The target is a bacterial DNA-binding protein of the YbaB/EbfC family.

Target sequence: MFDKLKKLKQLKQIRDSVGGEKVEVLDQGVKVIINGQMQIQEIKLNSELSTEDQERILKDLINRAMSQIQMKIASKVSGMTGFGM

Starting nanobody, numbered sequentially along the chain: QVQLQQSGGGLVQAGGSLRLSCAASGRTFIIILTGWFRQAPGKEREFVGGIVSVDGRTTYADSVRGRFTISRDDAKATVYLQMNSLKPEDTAVYYCATVVHASRGGQNVPGLIWGQGTQVTVSS

Computed backbone of the complex, before any changes:
């Protein structure tokens, strides 16, 4: 049973619940942190690596962080909306 | 901004099959998960099955496991519910629902979008 008020309340609960989530991925001193709004919060580089290596690692870390935060959001929202996980 | 278009319902005899579709459209969004729910007259809406977009993992309610299959076509942003070995007890209005992350005013926030519902009627 979903009505307009219930939908608005549920949207707010989802937003509040996932807003504090974050994921950290790290490889060879390169770090990426992404939050529940899918915004990158932090990138840390390792100046001892070549530019080519840093770019490769960073691309991998960003893709991994995007996947991991999506899985966290899916898990959290599934519990709130009655979706089976 | 994001809309779900459902199709594929109807009347079918017990033992038959139907395939439901749920197509997402609209402005920039990331689909997180899609689920199917159903509601029979006088009963509460119940979960049928779902799919996680990032890895394709599916989950099904016990009442439909082995008979229903969820699949997807990422190019069309469409999720399907293949319903086999249908029983009169499967008669219900079927809804898809999608959790999306949509850009809005410079913010990406999760939202829950419901399709319009599709009647499935299984006669004995």
């Amino acid at each position: 049973m979903f009505d307009k008020l219930k939908k608005l309340k549920q949207l707010k609960q989802i937003r509040d619940s996932v807003g504090g989530e974050k994921v950290e991925v790290l490889d060879q001193g390169v770090k990426v942190i992404i939050n529940g709004q899918m915004q990158i919060q932090e990138i840390k580089l390792n100046s001892e690596l070549s530019t080519e290596d840093q770019e490769r690692i960073l691309k991998d870390l960003i893709n991994r962080a995007m996947s991991q935060i999506q899985m966290k959001i899916a898990s959290k929202v599934s519990g709130m909306t009655g979706f089976g996980m | 901004q994001v809309q779900l278009q459902q199709s594929g319902g109807g009347l079918v005899q017990a033992g038959g099959s139907l395939r439901l579709s749920c197509a997402a459209s609209g402005r920039t969004f990331i689909i997180i998960l899609t689920g199917w729910f159903r509601q029979a007259p006088g009963k509460e809406r119940e979960f049928v099955g779902g799919i996680v977009s990032v890895d394709g993992r599916t989950t099904y309610a016990d009442s439909v496991r082995g008979r229903f299959t969820i699949s997807r076509d990422d190019a069309k942003a469409t999720v399907y519910l293949q319903m086999n070995s249908l029983k009169p007890e499967d008669t219900a209005v079927y809804y898809c629902a999608t959790v999306v992350h949509a850009s809005r005013g410079g913010q990406n926030v999760p939202g829950l979008i419901w399709g319009q519902g599709t009647q499935v009627t299984v006669s004995s």

All structures and binding effects described here are computed predictions, and none has been measured.

The first design makes two mutations in the binder's CDR3, His101→Phe and Pro110→Leu. His101 hydrogen-bonds to the backbone of target Gly36 and rests against Gln37 and Met38, while Pro110 lies on target Val18. Once both are made, the predicted interaction is strengthened, and this design becomes the parent, the best so far and the base for further mutations.

Phe101 gives up the hydrogen bond, keeps Gln37 and Met38, and reaches Ile73, which suggests that this site suits a nonpolar ring. Leu110 stays on Val18 and forms a backbone hydrogen bond to Arg15, perhaps helped by the removal of proline's constraint. Elsewhere, binder Asn108 gains a hydrogen bond to the Gln37 backbone, while binder Ile32 leaves Gln70 and binder Val109 leaves Arg15. Neither mutation can be credited alone.

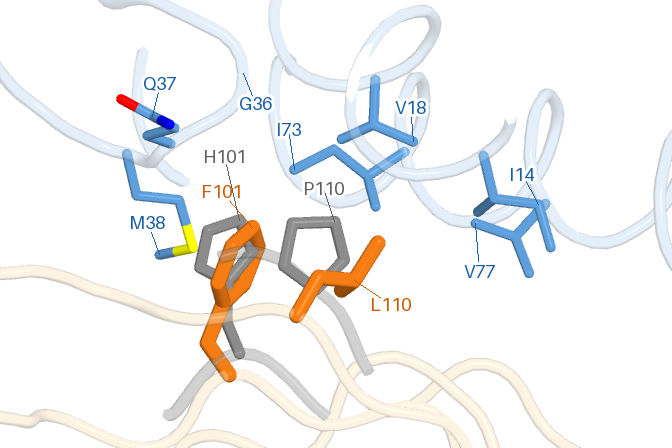
His101→Phe and Pro110→Leu with target Val18, Gln37, Met38 and Ile73, showing old side chains in gray, new ones in orange and target residues in blue. Throughout, dashed lines are the polar contacts of just the one model drawn; the text counts only contacts that most of the models share.

Next come Ile31→Leu in CDR1 and Gly106→Val in CDR3, where the old residues only graze target Gln70 and Gln39, respectively. Applied to the parent, the pair is predicted to be binding-neutral and is not kept. Both contacts stay marginal, although binder Ile32 regains Gln70. Nonpolar side chains probably offer little where they have so little surface to cover.

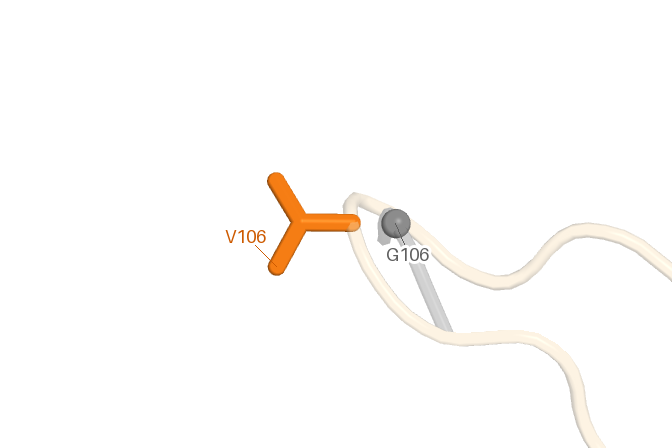
Gly106→Val, with no target residue near enough to be drawn.

Val99→Ile and Asn108→Gly both alter CDR3. Val99 sits against target Val77, and Asn108 makes the hydrogen bond to the Gln37 backbone. After these mutations, the binder is expected to hold the target more loosely than the parent does, so the parent stays. Ile99 adds a contact with Phe83, but Gly108 has no stable contact. Glycine may leave the loop too flexible, or the larger isoleucine may fit awkwardly.

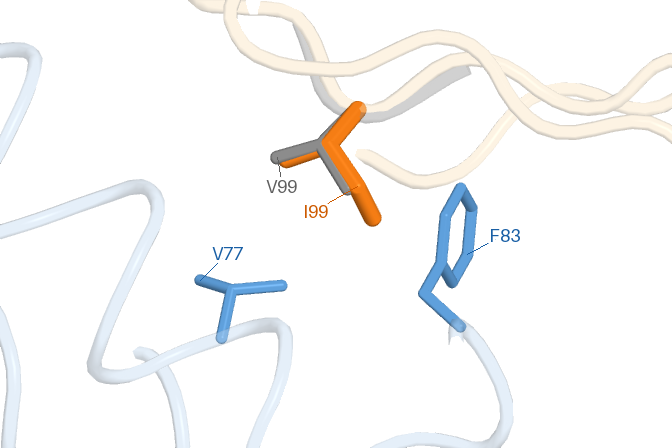
Val99→Ile with target Val77 and Phe83.

Another design pairs Thr59→Lys in CDR2 with Val99→Met. Thr59 contacts target Met85, and Val99 contacts Val77. Predicted affinity is maintained, and the parent is unchanged. Lys59 keeps Met85 and hydrogen-bonds to the Gly84 backbone, while Met99 touches both Val77 and Phe83. Both flexible side chains seem to be accommodated, yet their extra contacts bring no net gain.

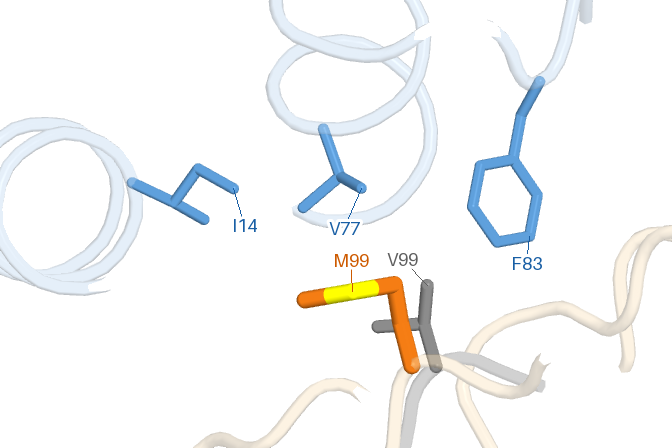
Val99→Met with target Ile14, Val77 and Phe83.

Ile32→Trp in CDR1 and Val54→Asn in CDR2 change two residues that face one target helix. Ile32 lies against Ile73 and Ala74, and Val54 against Ser67, Gln70 and Met71. With both made, the modelled interaction is severely undermined, and the design is dropped. No reliable bound structure emerges, so the new contacts are unknown. Tryptophan may be too bulky to lie against the helix, and asparagine may be a poor substitute for valine's nonpolar surface.

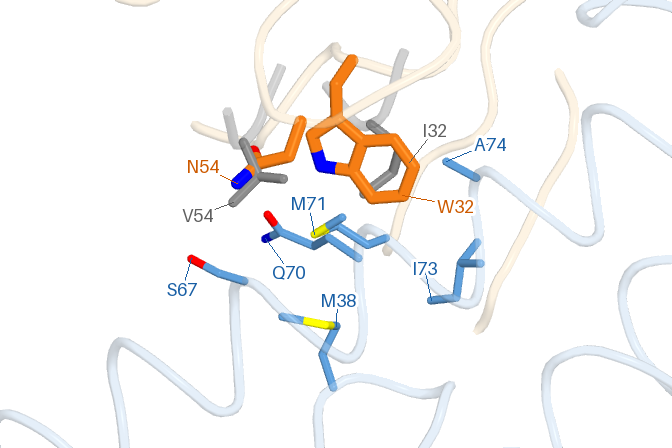
Ile32→Trp and Val54→Asn with target Ser67, Gln70, Met71, Ile73 and Ala74.

Leu33→Arg in CDR1 is combined with Thr59→His. Leu33 touches target Ala74 and Phe83, and Thr59 touches Met85. The pair is predicted to disfavor binding strongly and is discarded. The binder cannot be placed on the target with any certainty. Putting a long, charged side chain among nonpolar neighbors is a likely cause, though the histidine may contribute.

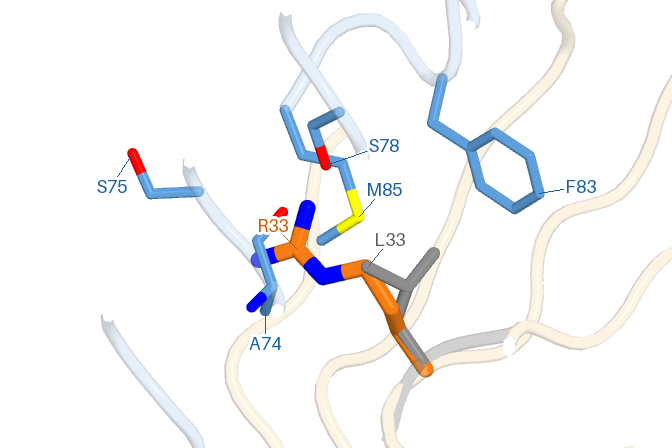
Leu33→Arg, overlaid on the parent's pose, with target Ala74, Ser78, Phe83 and Met85.

Leu33→Glu comes with Phe101→Pro, replacing the leucine on target Ala74 and Phe83 and the ring on Gln37, Met38 and Ile73. The binder is now expected to hold on far more loosely, and the parent stays. Again the bound arrangement is uncertain. A buried carboxylate would lose its water without gaining a partner, while proline removes the aromatic surface and restricts the CDR3 backbone. Either could explain the loss.

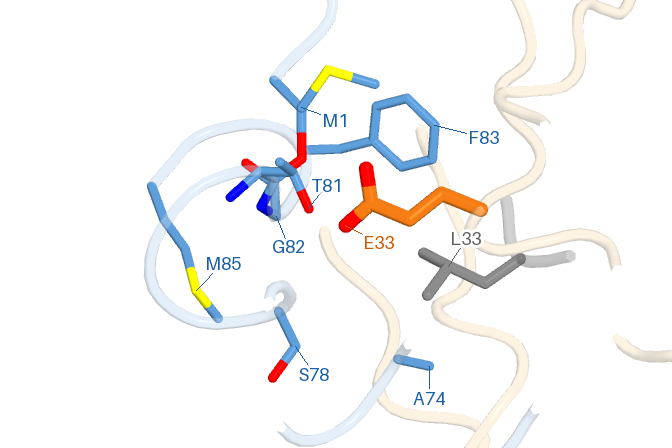
Leu33→Glu with target Ala74, Ser78, Phe83 and Met85.

Asp55→Asn in CDR2 accompanies Ala102→Val in CDR3. Asp55 just brushes target Met71, and Ala102 has no lasting contact. Computed affinity increases, and this design becomes the parent. Asn55 still only brushes Met71 and Val102 stays clear of the target, so contacts do not explain the gain. Removing a charge near methionine or steadying CDR3 might help.

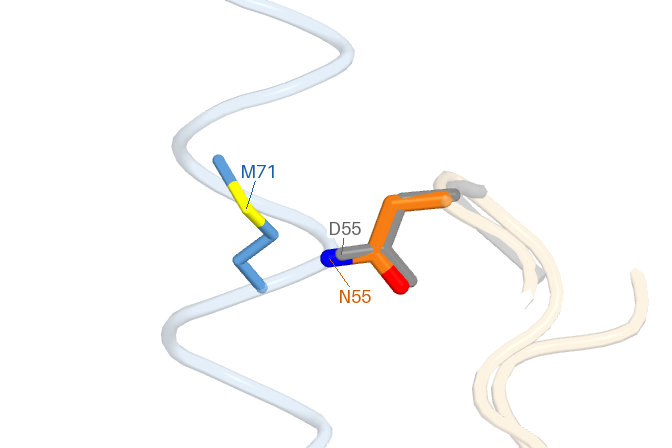
Asp55→Asn with target Met71.

Ile31→Thr and Thr34→Ser flank the contact residues 32 and 33 of CDR1, and the old side chains scarcely reach target Gln70 and Phe83, respectively. Once they are made, the predicted interaction is strengthened, and both are carried forward. The new residues touch the target just as faintly. The benefit may be indirect, with smaller side chains letting the loop settle, but the contacts do not show this.

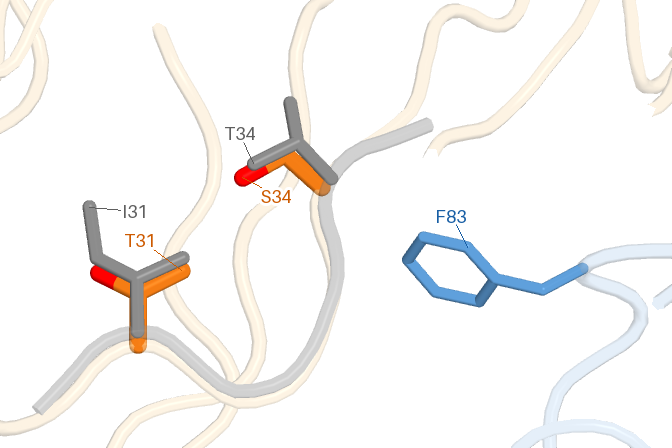
Ile31→Thr and Thr34→Ser with target Phe83.

Phe101→Tyr and Leu110→Asp return to CDR3. Phe101 covers target Gln37, Met38 and Ile73, while Leu110 rests on Val18 and bonds through its backbone to Arg15. Together they are predicted to disfavor binding heavily, and neither is kept. The complex has no well-defined structure. Aspartate is probably a poor match for Val18 despite the nearby arginine, and tyrosine's hydroxyl may lack room or a partner.

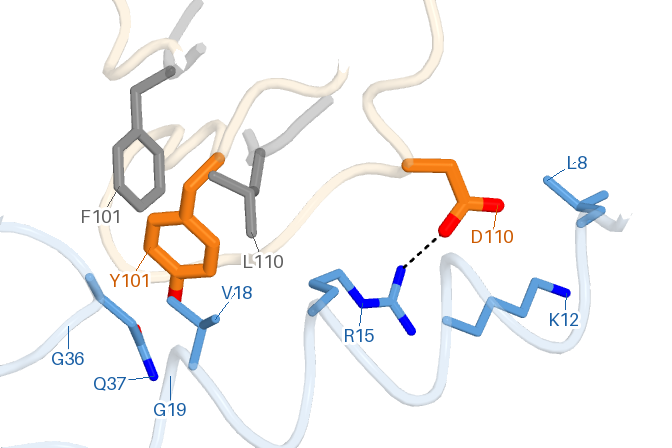
Phe101→Tyr and Leu110→Asp with target Arg15, Val18, Gly36 and Gln37.

Ile30→Tyr in CDR1 is tried with Arg57→Lys in CDR2. Ile30 leans on target Met38, and Arg57 skims Met85. The binder is expected to hold on about as tightly as the parent, which stays in place. Tyr30 keeps Met38, and Lys57 remains peripheral. Position 30 appears open enough to take a ring without profiting from it.

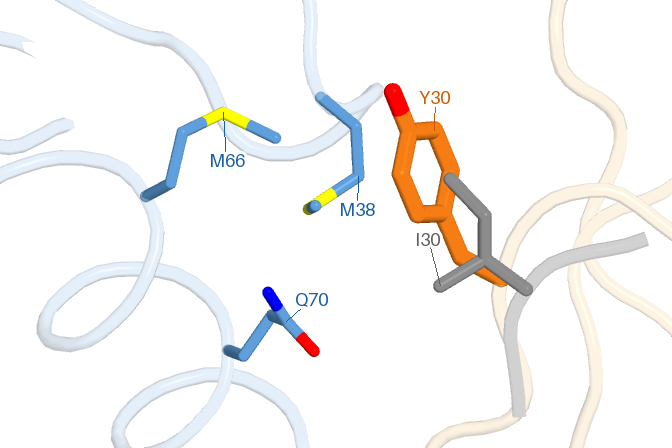
Ile30→Tyr with target Met38, Met66 and Gln70.

Leu33→Tyr is paired with Leu110→Val. In the current parent, Leu33 contacts target Ala74, Val77 and Phe83, and Leu110 has its Val18 contact and its backbone bond to Arg15. Predicted affinity decreases sharply, and the design is set aside.

Tyr33 trades Ala74 for Ser78, and Val110 keeps the bond but lies against Arg15 instead of Val18. Binder Val52 and Thr59 both lose Met85, while binder Phe101, Leu112 and Trp114 pick up Gly36, Gln10 and Lys7, respectively. This suggests that the binder shifts, perhaps because tyrosine is too large or valine too short. Keeping side chains hydrophobic seems insufficient if their shape changes.

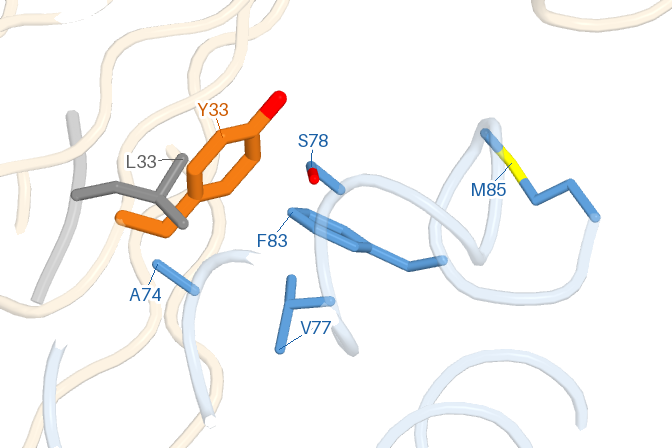
Leu33→Tyr with target Ala74, Val77, Ser78, Phe83 and Met85.

Ala97→Val and Asn108→Met lie in CDR3, where Ala97 hardly touches target Phe83 and Asn108 bonds to the Gln37 backbone. With these in place, the modelled interaction is preserved, and the parent is retained. Val97 now presses on Phe83, but Met108 only grazes Gln37 and Met38, and binder Ile30 loses Met38. The gains and losses may cancel, or each may be small.

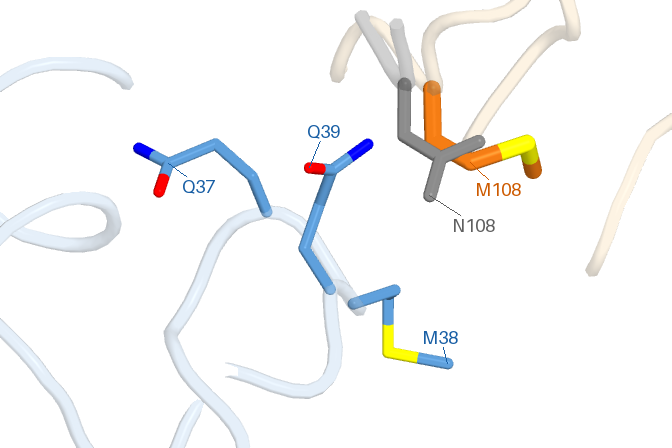
Asn108→Met with target Gln37, Met38 and Gln39.

Arg57→Ile and Asn108→Ser replace a faint contact with target Met85 and that same hydrogen bond to Gln37. The pair is computed to be binding-neutral and is not adopted. Ile57 and Ser108 touch those residues only lightly, and binder Ile30 gains Gln70. The Asn108 bond thus looks dispensable, so its loss alone is unlikely to explain the earlier result with glycine.

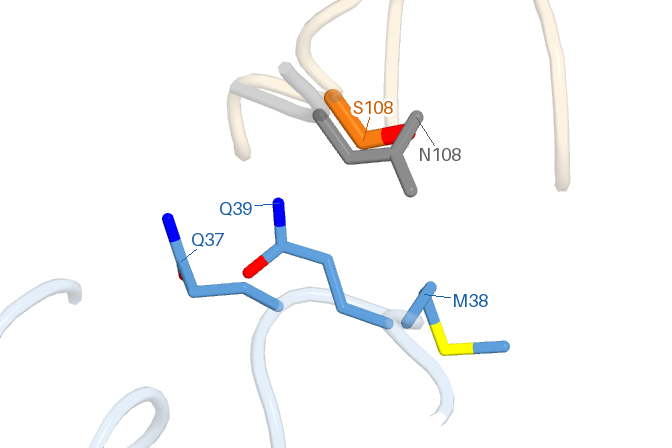
Asn108→Ser with target Gln37, Met38 and Gln39.

Thr59→Ser and Phe101→Arg change the residue on target Met85 and the ring on Gln37, Met38 and Ile73. Afterward, the binder is expected to hold the target much more loosely, and the parent stays.

Ser59 keeps Met85 and adds a hydrogen bond to the Gly84 backbone, whereas Arg101 retains only Met38. Binder Ile30, Ile32 and Val52 lose Met38, Ile73 and Ala74, respectively, although binder Leu110 gains Ile14. Arginine is the likelier cause, since it brings a charge to a largely nonpolar patch, but it is not tested alone.

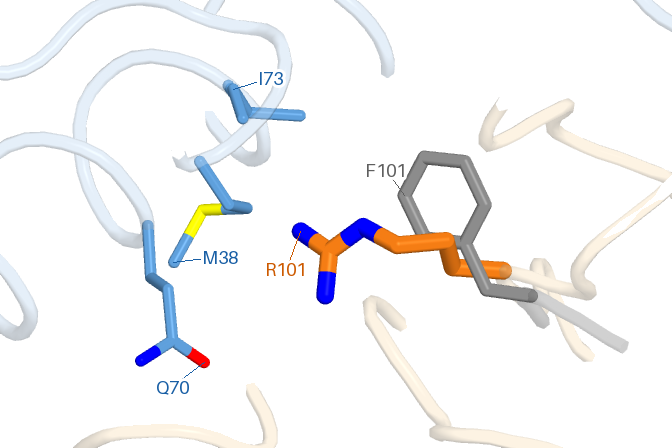
Phe101→Arg with target Met38, Gln70 and Ile73, the parent overlaid on the new pose.

Thr31→Val and Asn55→Gly alter residues at the fringe, beside target Gln70 and Met71, respectively. Predicted affinity decreases, and both are discarded. Val31 still grazes Gln70, and Gly55 no longer touches the target consistently. Such small contact changes explain little. Threonine's hydroxyl may be useful at 31, or glycine may loosen CDR2.

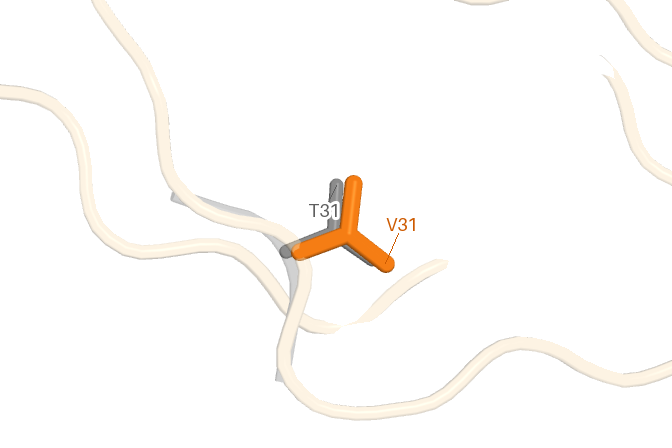
Thr31→Val, with no target residue close enough to appear.

Ile30→Val is combined with Ser53→Gly in CDR2. Ile30 rests on target Met38, and Ser53 makes no persistent contact. Once both are made, the predicted interaction is strengthened, giving a new parent. Val30 touches Gln70 as well as Met38, Gly53 stays off the target, and binder Val52 loses Ala74. The shorter side chain may seat CDR1 better, or glycine may let CDR2 adjust.

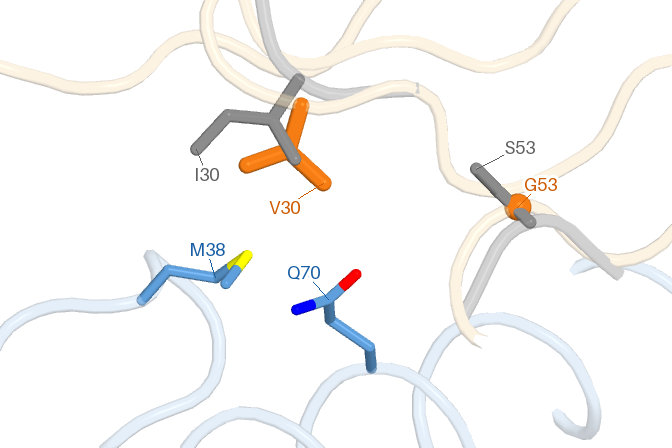
Ile30→Val and Ser53→Gly with target Met38 and Gln70.

Val99→Ala and Gly111→Glu both fall in CDR3. Val99 now contacts target Val77 and Phe83, and Gly111 just reaches Arg15. Applied to the parent, they are predicted to be binding-neutral and are not kept. Ala99 retains only a trace of contact with Val77, while Glu111 forms a salt bridge with Arg15. The bridge may offset the lost packing, or both effects may be minor.

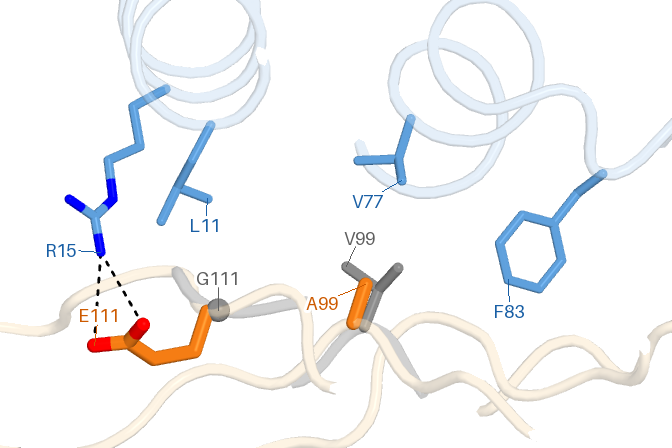
Val99→Ala and Gly111→Glu with target Leu11, Arg15, Val77 and Phe83.

The best design overall is therefore the one that introduces Val30 and Gly53, and it also carries Thr31, Ser34, Asn55, Phe101, Val102 and Leu110. It is predicted to bind far better than the starting nanobody, with a confidently modelled interface.

Final sequence: QVQLQQSGGGLVQAGGSLRLSCAASGRTFVTILSGWFRQAPGKEREFVGGIVGVNGRTTYADSVRGRFTISRDDAKATVYLQMNSLKPEDTAVYYCATVVFVSRGGQNVLGLIWGQGTQVTVSS

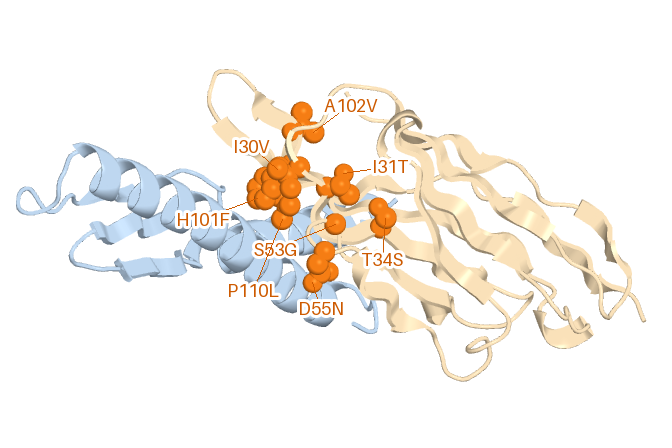
The final complex, with the target in pale blue, the binder in pale orange and side chains that differ from the start as orange spheres.

The predictions favor a binder that covers this target's nonpolar patches with closely fitting hydrophobic side chains. Binder Leu33 is central, contacting target Ala74, Val77, Ser78, Phe83 and Met85, with Ile32 beside it on Gln70, Ile73 and Ala74. Framework Phe37 and Phe47 meet the target loop around Phe83, though neither is varied. The favored choices elsewhere are phenylalanine at 101 for Met38 and Ile73, leucine at 110 for Val18, and valines at 30 and 54 near Gln70.

Binder positions 57, 99 and 108 appear more tolerant, and an added hydrogen bond or salt bridge does not reliably raise predicted affinity. Positions with little contact still deserve attention, since the favored design has small polar residues at 31 and 34, glycine at 53, asparagine at 55 and valine at 102.

The predictions argue against charge at binder positions 33, 101 and 110, large rings at 32 and 33, proline or tyrosine at 101, asparagine at 54 and a shortened side chain at 110. Because every mutation is tried with a partner, these preferences remain inferences about the individual positions.